Mutational study of an antibody Fv against a dinitrogenase iron-molybdenum cofactor biosynthesis domain-containing protein

An isoleucine on a β-strand lay at the centre of the site, presenting both its hydrophobic side chain and its backbone to the binder. It belonged to the target of this study, a dinitrogenase iron-molybdenum cofactor biosynthesis domain-containing protein, and the binder was an antibody Fv. Nothing was measured experimentally; all structures and effects on binding were computational predictions.

Target sequence: MKIACVVDEENVLAPLQFGSTIFLIDSETKQIEEYENPGFGSMHGGREMAMAAILSLKPDIFIVTPNSLCPGSYSMSLGNVKYAVMDEVNISDVIKNIDKIEKSAVSELEPIMYRE

Starting Fv: VH: EVQLVESGGGLVQPGGSLRLSCAASGFKFIVHVMNWVRQAPGKGLEWVGEIKGEFQDYTTHYAESVKGRFTISRDDSKNSLYLQMNSLKTEDTAVYYCARLPSRQVIVPRPDGDNGPWGQGTTVTVSS VL: DIVMTQTPLSLSVTPGQPASISCKSSQSLLASDGKTLLNWVLQKPGQSPQRLIYEVSNRYSGVPDRFSGSGSGTDFTLKISRVEAEDVGVYYCMQHYSLPTFGQGTKLEIK

Predicted structure:
Amino acid sequence: MKIACVVDEENVLAPLQFGSTIFLIDSETKQIEEYENPGFGSMHGGREMAMAAILSLKPDIFIVTPNSLCPGSYSMSLGNVKYAVMDEVNISDVIKNIDKIEKSAVSELEPIMYRE
Amino acid sequence: EVQLVESGGGLVQPGGSLRLSCAASGFKFIVHVMNWVRQAPGKGLEWVGEIKGEFQDYTTHYAESVKGRFTISRDDSKNSLYLQMNSLKTEDTAVYYCARLPSRQVIVPRPDGDNGPWGQGTTVTVSS
Amino acid sequence: DIVMTQTPLSLSVTPGQPASISCKSSQSLLASDGKTLLNWVLQKPGQSPQRLIYEVSNRYSGVPDRFSGSGSGTDFTLKISRVEAEDVGVYYCMQHYSLPTFGQGTKLEIK
Repeated sequence: MKIACVVDEENVLAPLQFGSTIFLIDSETKQIEEYENPGFGSMHGGREMAMAAILSLKPDIFIVTPNSLCPGSYSMSLGNVKYAVMDEVNISDVIKNIDKIEKSAVSELEPIMYRE
Repeated sequence: EVQLVESGGGLVQPGGSLRLSCAASGFKFIVHVMNWVRQAPGKGLEWVGEIKGEFQDYTTHYAESVKGRFTISRDDSKNSLYLQMNSLKTEDTAVYYCARLPSRQVIVPRPDGDNGPWGQGTTVTVSS
Repeated sequence: DIVMTQTPLSLSVTPGQPASISCKSSQSLLASDGKTLLNWVLQKPGQSPQRLIYEVSNRYSGVPDRFSGSGSGTDFTLKISRVEAEDVGVYYCMQHYSLPTFGQGTKLEIK
């Protein structure tokens, strides 16, 4: 499976508009792809720009933190990825928990996860 | 800016040991495969070994010429790479470089964005 | 191990003239994703190696367009269309299809 997430400069999971880096993690091949996040530092539509970039990578799972999605970015991703809800942990903790992330992924989120 | 700074080189007798360090900054060290490359005086570049990131279980590989004598390790909390060299031979005399080489395990689609993936090198001399 | 063989090992060029360096691998460097995992590295006198070209023909940022790479499979070429004094150094091909290996190097000098 391919798992996408956004991290900040400290390698911590971050909201879509506040992380400088997109990681694409392939759990089968053990490959990692590293991209600049085009939504980082954007005054308008940063979450949608970030989500568009993530969706172009065709991940199976997006790791979401509580303040990452808005209604727009959720609408873009719904039906195209599954979601794994996580706290803002270090990328090392994501790597250590890949199996749990894959097993816990859901097709839809509660509204609290994509409010303004 | 990307920086790799090697240290720990020096003069050592055959059969001796030496530990090299490399301090990394300016890139996502924790996910990258890191390499040691050496250059004997007046010779070309020779790959010494690699250590992969945590996602690849920190797997290491070595050139046949150093296998069993050299050990690569890393400390991701310090962004640091290490080379433990044991049972040193005169043919191990070289400048040792720390490098982030292109890798099949970690893909960065942009062609650069850093200031060289190589360090300045540290000199190891193995001589009686 | 994949053996990388460069020719010539030394090259002396009049400024403004072209230069060509050959690199041959002991097996194909074509990966299953269609990428050919062949790179070029330059080491200028007294300096650490620096990246020049990746995936056969793609220049790194800041590399002049007088440098071009070509080839496929096992046969690769680095060309400099018009050699300048700053191009002096040793050129290495390097593969990352498997565990990295370097060619012997080609020393470029100005005559």

The prefixes H: and L: denote the antibody's heavy and light chains, and residues without a prefix belong to the target. Numbering runs sequentially along each chain and follows no antibody scheme.

The starting interface was built from the heavy-chain loops. In CDR-H1, H:Lys28 hydrogen-bonded to Asn11 and the backbone of Asp8, H:Ile30 rested on Ile91, H:Val31 covered Phe23 and Ile32, and H:His32 bonded to Glu34. CDR-H2 bridged the region around Lys30 and the helix carrying Ser92, Ile95 and Lys96, while CDR-H3 ran alongside the strand from Gln31 to Tyr35. Each candidate was made from, and compared with, the best design at that point, termed the reference.

With H:Q105G, in CDR-H3, predicted affinity fell. The glutamine had formed a main-chain hydrogen bond with Ile32, whereas the glycine only grazed Gln31, and H:Ile107 also lost its backbone bond to Ile32. Glycine can make the same backbone bonds as glutamine, so the likely cause was added flexibility that loosened the loop's pairing with the strand.

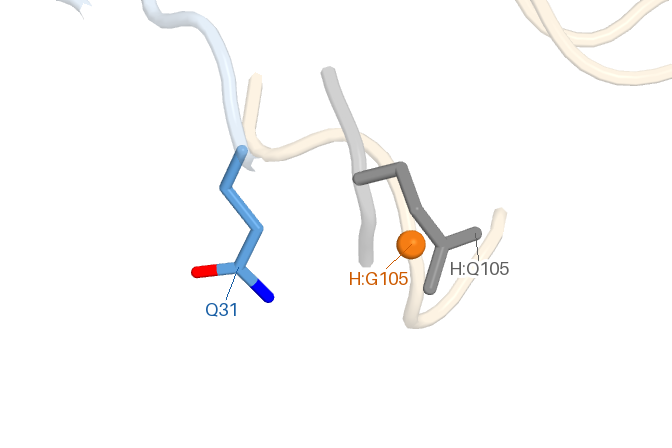
H:Q105G is shown with the old side chain in gray, the new residue in orange and target Gln31 in blue. The close-ups each come from a single predicted structure, whose polar contacts are dashed; the description keeps to bonds found in a majority of the models.

The CDR-H2 mutation H:E54D scored below the reference. Glutamate had hydrogen-bonded to Ser92, lain against Ile95 and Lys96, and formed a salt bridge with that lysine. Aspartate made only marginal contact with these residues, although H:Lys28 gained packing against Asn11. The charge was unchanged, which suggested that a side chain shorter by one methylene could not properly reach the helix.

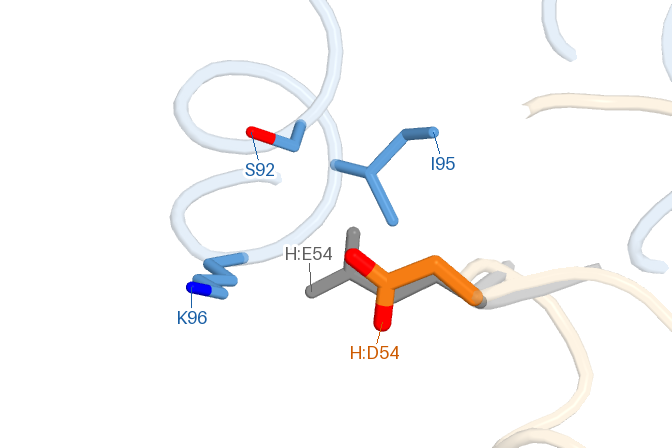
H:E54D is shown with target Ser92, Ile95 and Lys96.

Computed binding went down with H:I107G. This CDR-H3 isoleucine had paired its backbone with those of Ile32 and Glu34 while leaning on Glu33. Glycine scarcely engaged any of them, and the bond between H:Gln105 and Ile32 disappeared too. A β-branched residue favors an extended backbone, so the isoleucine probably held this stretch in register as well as supplying packing.

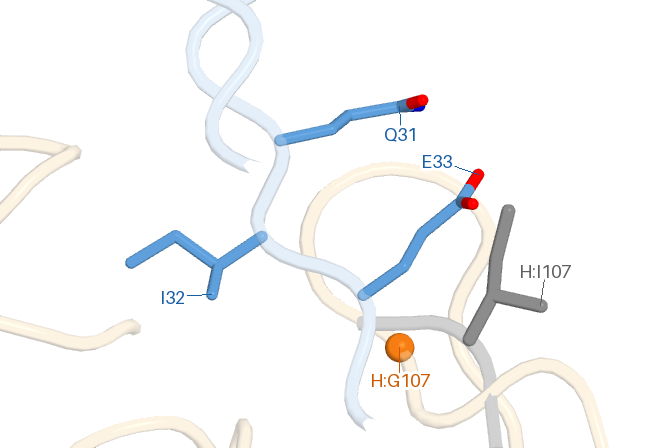
H:I107G is shown beside target Gln31, Ile32 and Glu33.

The candidate H:E54H scored far below the reference. Histidine still lay against Ile95 and Lys96, but the glutamate's hydrogen bond to Ser92 and salt bridge to Lys96 were gone, as was the contact of H:Ile30 with Ile91. Taken with the aspartate result, this implied that the position needed both negative charge and reach.

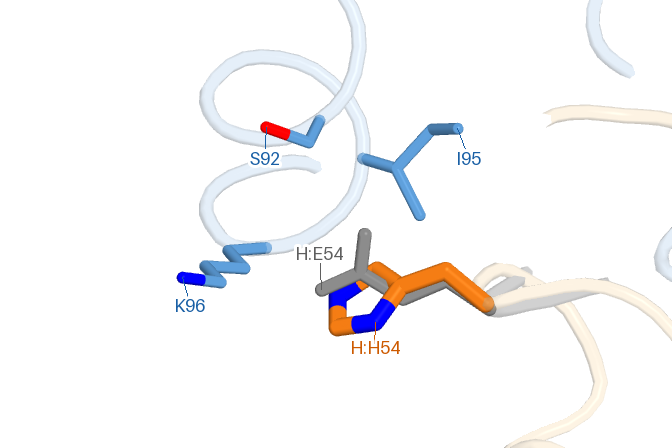
H:E54H is shown with target Ser92, Ile95 and Lys96.

For H:Q56R, also in CDR-H2, predicted affinity fell sharply. The glutamine had hydrogen-bonded to the backbone of Lys30. The arginine variant could not be placed reliably on the target, so no new contacts were available to explain the result. A long cation may have been poorly tolerated near that lysine, but this remained conjecture.

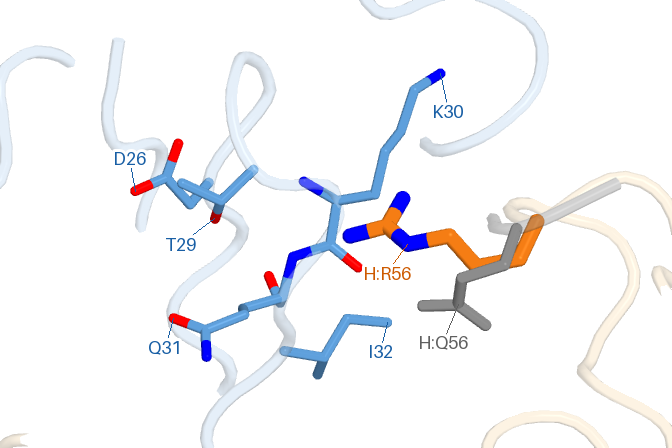
H:Q56R is laid onto the earlier design's pose, with target Asp26, Thr29, Lys30, Gln31 and Ile32.

At the adjacent position, H:F55R sent computed binding steeply down. Phenylalanine had occupied a largely hydrophobic patch formed by Ile25, Ile32 and Ile95, together with Asp26 and Lys30. The variant gave no trustworthy model of the complex, though the cost of burying a charge among isoleucines was a plausible cause.

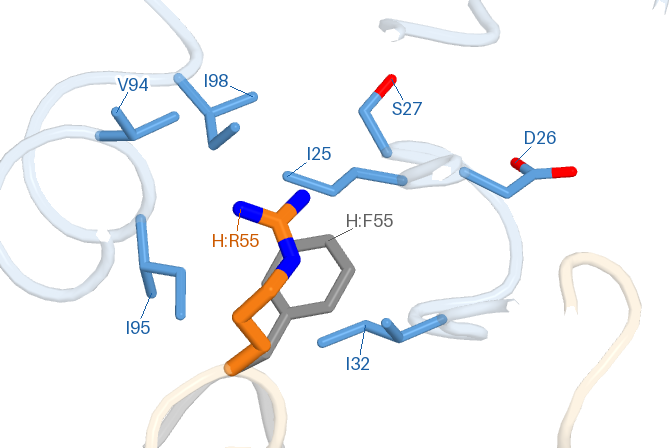
H:F55R is superimposed on the earlier design's pose, among target residues including Ile25, Asp26, Ile32 and Ile95.

H:Q56Y scored below the reference. Tyrosine kept the glutamine's hydrogen bond to the Lys30 backbone and added packing against that residue, and H:Ile107 gained contact with Gln31. H:Phe55, however, lost its contact with Asp26. The ring may have disturbed the seating of CDR-H2, but the contacts did not clearly account for the decline.

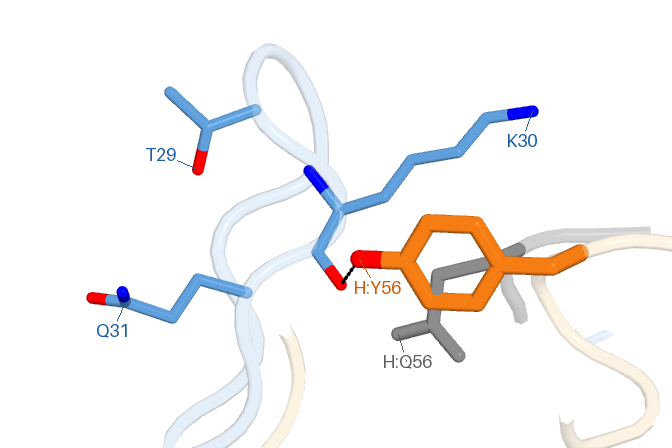
H:Q56Y is shown with target Thr29, Lys30 and Gln31.

With H:P109H, in CDR-H3, predicted affinity rose. Proline had simply rested against Tyr35. Histidine preserved that packing, hydrogen-bonded to Glu33 and Tyr35, and formed a main-chain bond with Glu34; elsewhere, H:Lys28 settled against Asn11. Proline has no amide hydrogen to donate, so its replacement probably extended the strand pairing while also providing a polar side chain. This candidate became the reference.

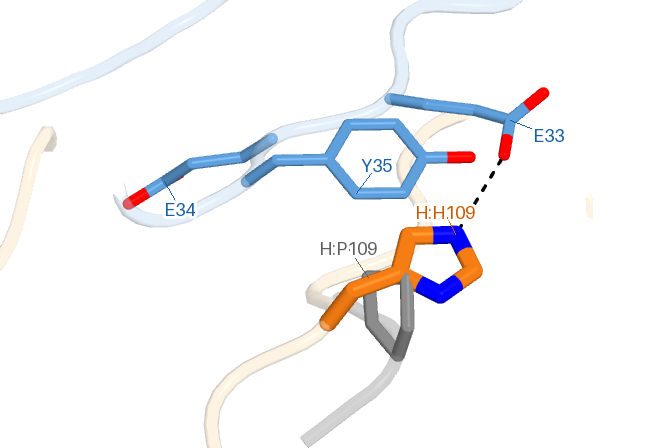
H:P109H is shown with target Glu33, Glu34 and Tyr35.

Computed binding was essentially unchanged by H:R104L. Arginine and leucine each hydrogen-bonded to Gln31 through their own backbone, which suggested that the side chain mattered little at this CDR-H3 position. The mutation was not retained.

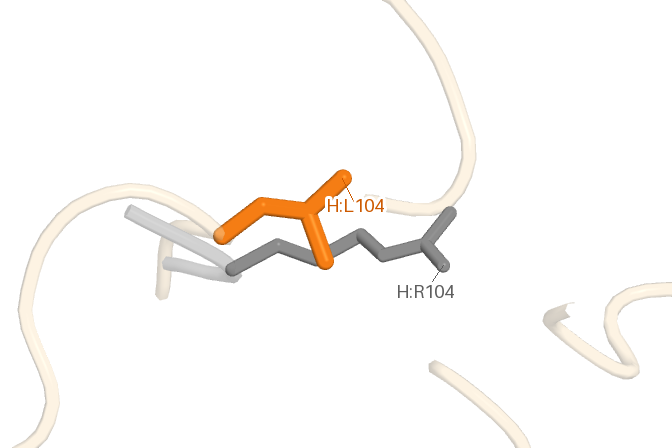
H:R104L is shown with no target residue near enough to be drawn.

The candidate H:V106L scored far below the reference. Valine had only brushed Ile32, whereas leucine packed against it, so the contacts alone did not explain the loss. The residue sat between the strand-pairing H:Gln105 and H:Ile107, where extra bulk or the loss of β-branching may have strained the loop.

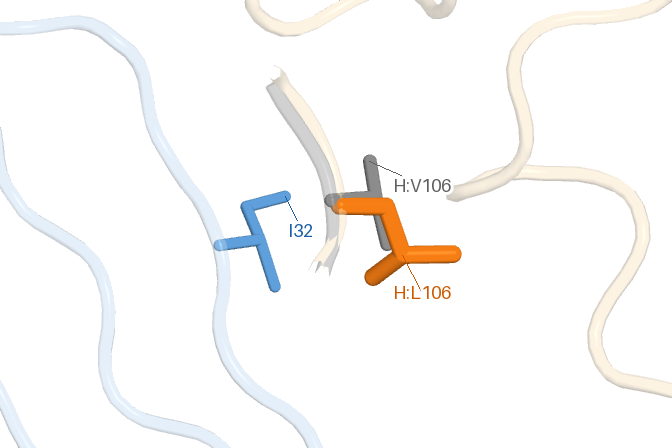
H:V106L is shown next to target Ile32.

For the double mutation H:Q105Y + H:H109L, predicted affinity fell markedly. Both positions kept their main-chain bonds, to Ile32 and Glu34 respectively, and leucine still lay against Tyr35. The histidine's hydrogen bonds to Glu33 and Tyr35 were lost, which offered the most obvious explanation, although neither mutation was tested alone.

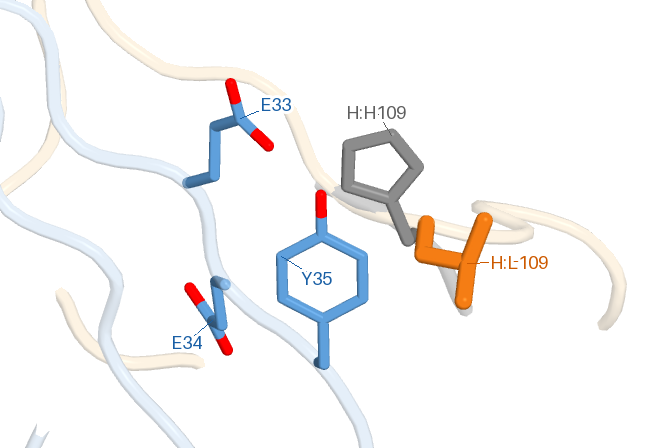
H:H109L is shown with target Glu33, Glu34 and Tyr35.

In CDR-H2, H:F55L made computed binding go up. Leucine retained the phenylalanine's contacts with Ile25, Lys30, Ile32 and Ile95 but not that with Asp26, and H:Val106 now packed against Ile32. The patch apparently needed a hydrophobic group without requiring a ring, and the smaller aliphatic side chain may have fitted better among the isoleucines. The mutation joined H:P109H in the reference.

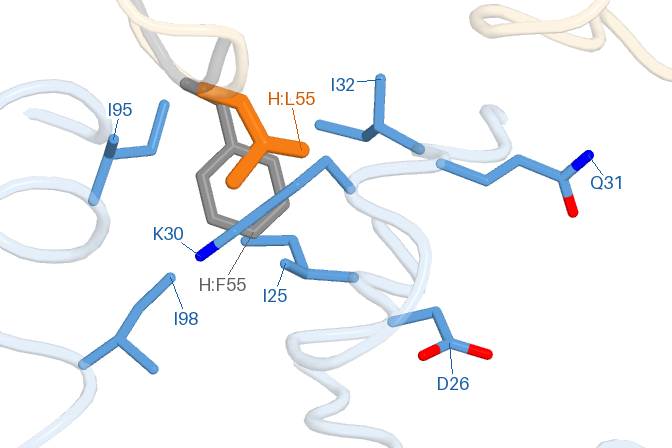
H:F55L is shown among target residues including Ile25, Lys30, Ile32 and Ile95.

The pair H:V31I + H:N115D scored above the reference. In CDR-H1, isoleucine covered Phe23 and Ile32 as valine had done. In CDR-H3, neither asparagine nor aspartate made lasting contact with the target, and H:Val106 lost its packing against Ile32. The larger side chain may have filled the hydrophobic surface more fully, or the aspartate may have acted indirectly, but the contacts could not assign the gain. Both mutations were carried forward.

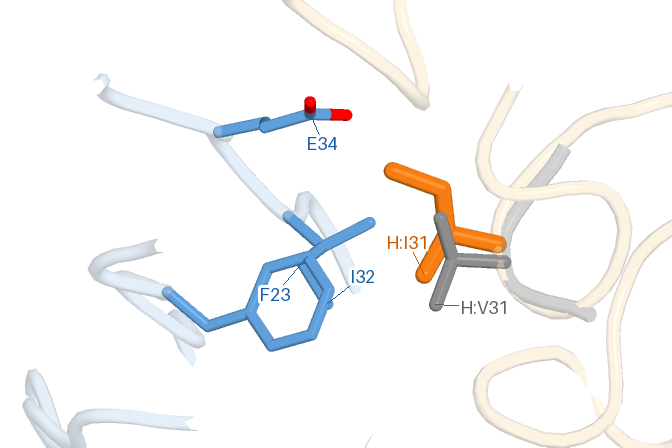
H:V31I is shown with target Phe23, Ile32 and Glu34.

When H:Q105Y + H:H109L was applied to this updated reference, predicted affinity fell. The main-chain bonds and the packing against Tyr35 again survived, and this time the tyrosine lay against Lys30 and H:Ile30 reached Asn11. These additions may have softened the loss, but seemingly did not make up for the histidine's missing bonds to Glu33 and Tyr35. The effects of the two mutations remained inseparable.

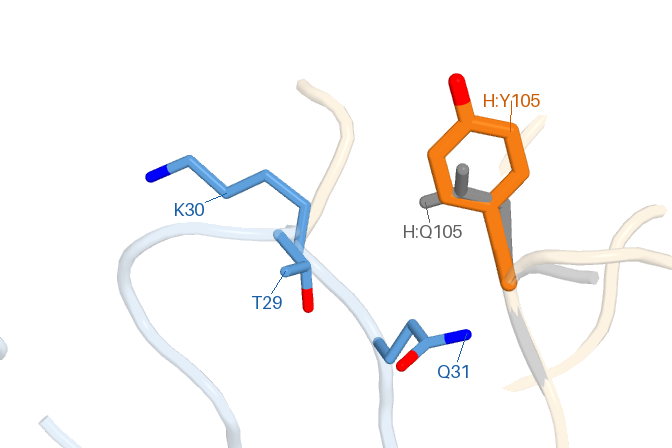
H:Q105Y is shown with target Thr29, Lys30 and Gln31.

With H:L55H + H:R110Y, computed binding went down by a wide margin. Histidine kept the leucine's contacts with Ile25, Lys30 and Ile95 and bonded to the backbone of Asp26, but no longer covered Ile32. In CDR-H3, H:Arg110 had formed a salt bridge with Glu34 and rested on Glu36, whereas tyrosine engaged only Glu34, through packing and a hydrogen bond. A polar ring in the hydrophobic patch, the lost charge pair, or both could have been responsible.

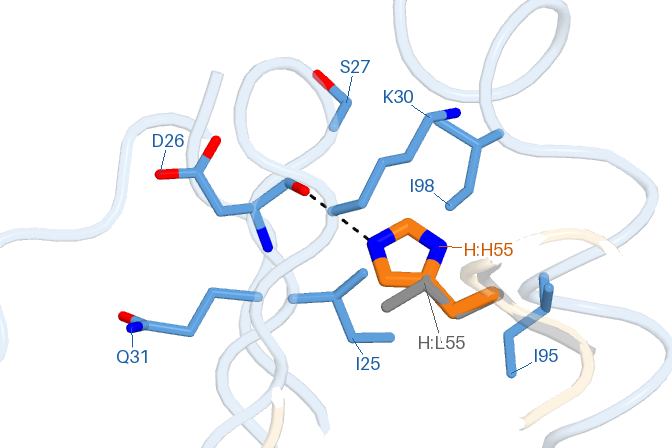
H:L55H is shown among target residues including Ile25, Asp26, Lys30 and Ile95.

The best design overall therefore carried H:V31I + H:F55L + H:P109H + H:N115D, with the light chain unchanged. Its predicted affinity was far above that of the starting Fv, and its interface was modelled with confidence.

Final Fv: VH: EVQLVESGGGLVQPGGSLRLSCAASGFKFIIHVMNWVRQAPGKGLEWVGEIKGELQDYTTHYAESVKGRFTISRDDSKNSLYLQMNSLKTEDTAVYYCARLPSRQVIVHRPDGDDGPWGQGTTVTVSS VL: DIVMTQTPLSLSVTPGQPASISCKSSQSLLASDGKTLLNWVLQKPGQSPQRLIYEVSNRYSGVPDRFSGSGSGTDFTLKISRVEAEDVGVYYCMQHYSLPTFGQGTKLEIK

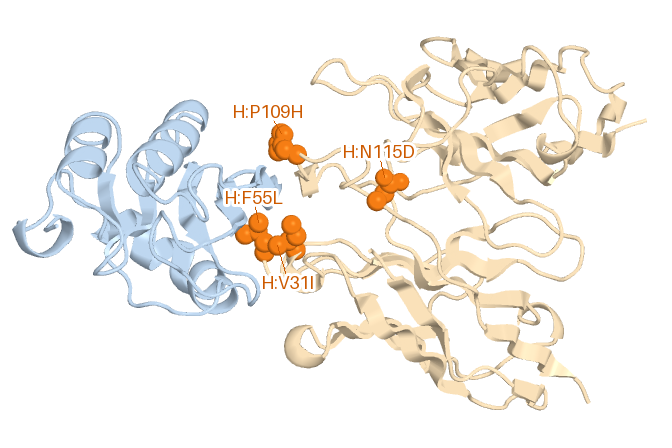
The final complex is shown with the target in pale blue, the binder in pale orange and the side chains that differ from the start as orange spheres.

Taken together, the predictions favored a binder that paired an extended CDR-H3 with the target strand from Gln31 to Tyr35. H:Gln105, H:Ile107 and H:His109 carried the main-chain bonds, with a compact valine at H:106 and the histidine adding polar contacts to Glu33 and Tyr35; H:104 accepted either arginine or leucine. Around Ile32 they favored aliphatic side chains, namely leucine at H:55 against Ile25 and Ile95, and isoleucine or valine at H:31 against Phe23. At the rim they favored a full-length glutamate at H:54 for Ser92 and Lys96, and glutamine at H:56 for the Lys30 backbone. The best design also kept the untested H:Lys28 at Asp8 and Asn11, and H:Arg110 opposite Glu34.

The predictions disfavored glycine in the paired strand, leucine at H:106, a shorter or non-acidic residue at H:54, arginine in the hydrophobic patch, and bulky replacements at H:56. On the weaker evidence of double mutations, they also argued against histidine at H:55 and against giving up the polar side chains of H:His109 and H:Arg110.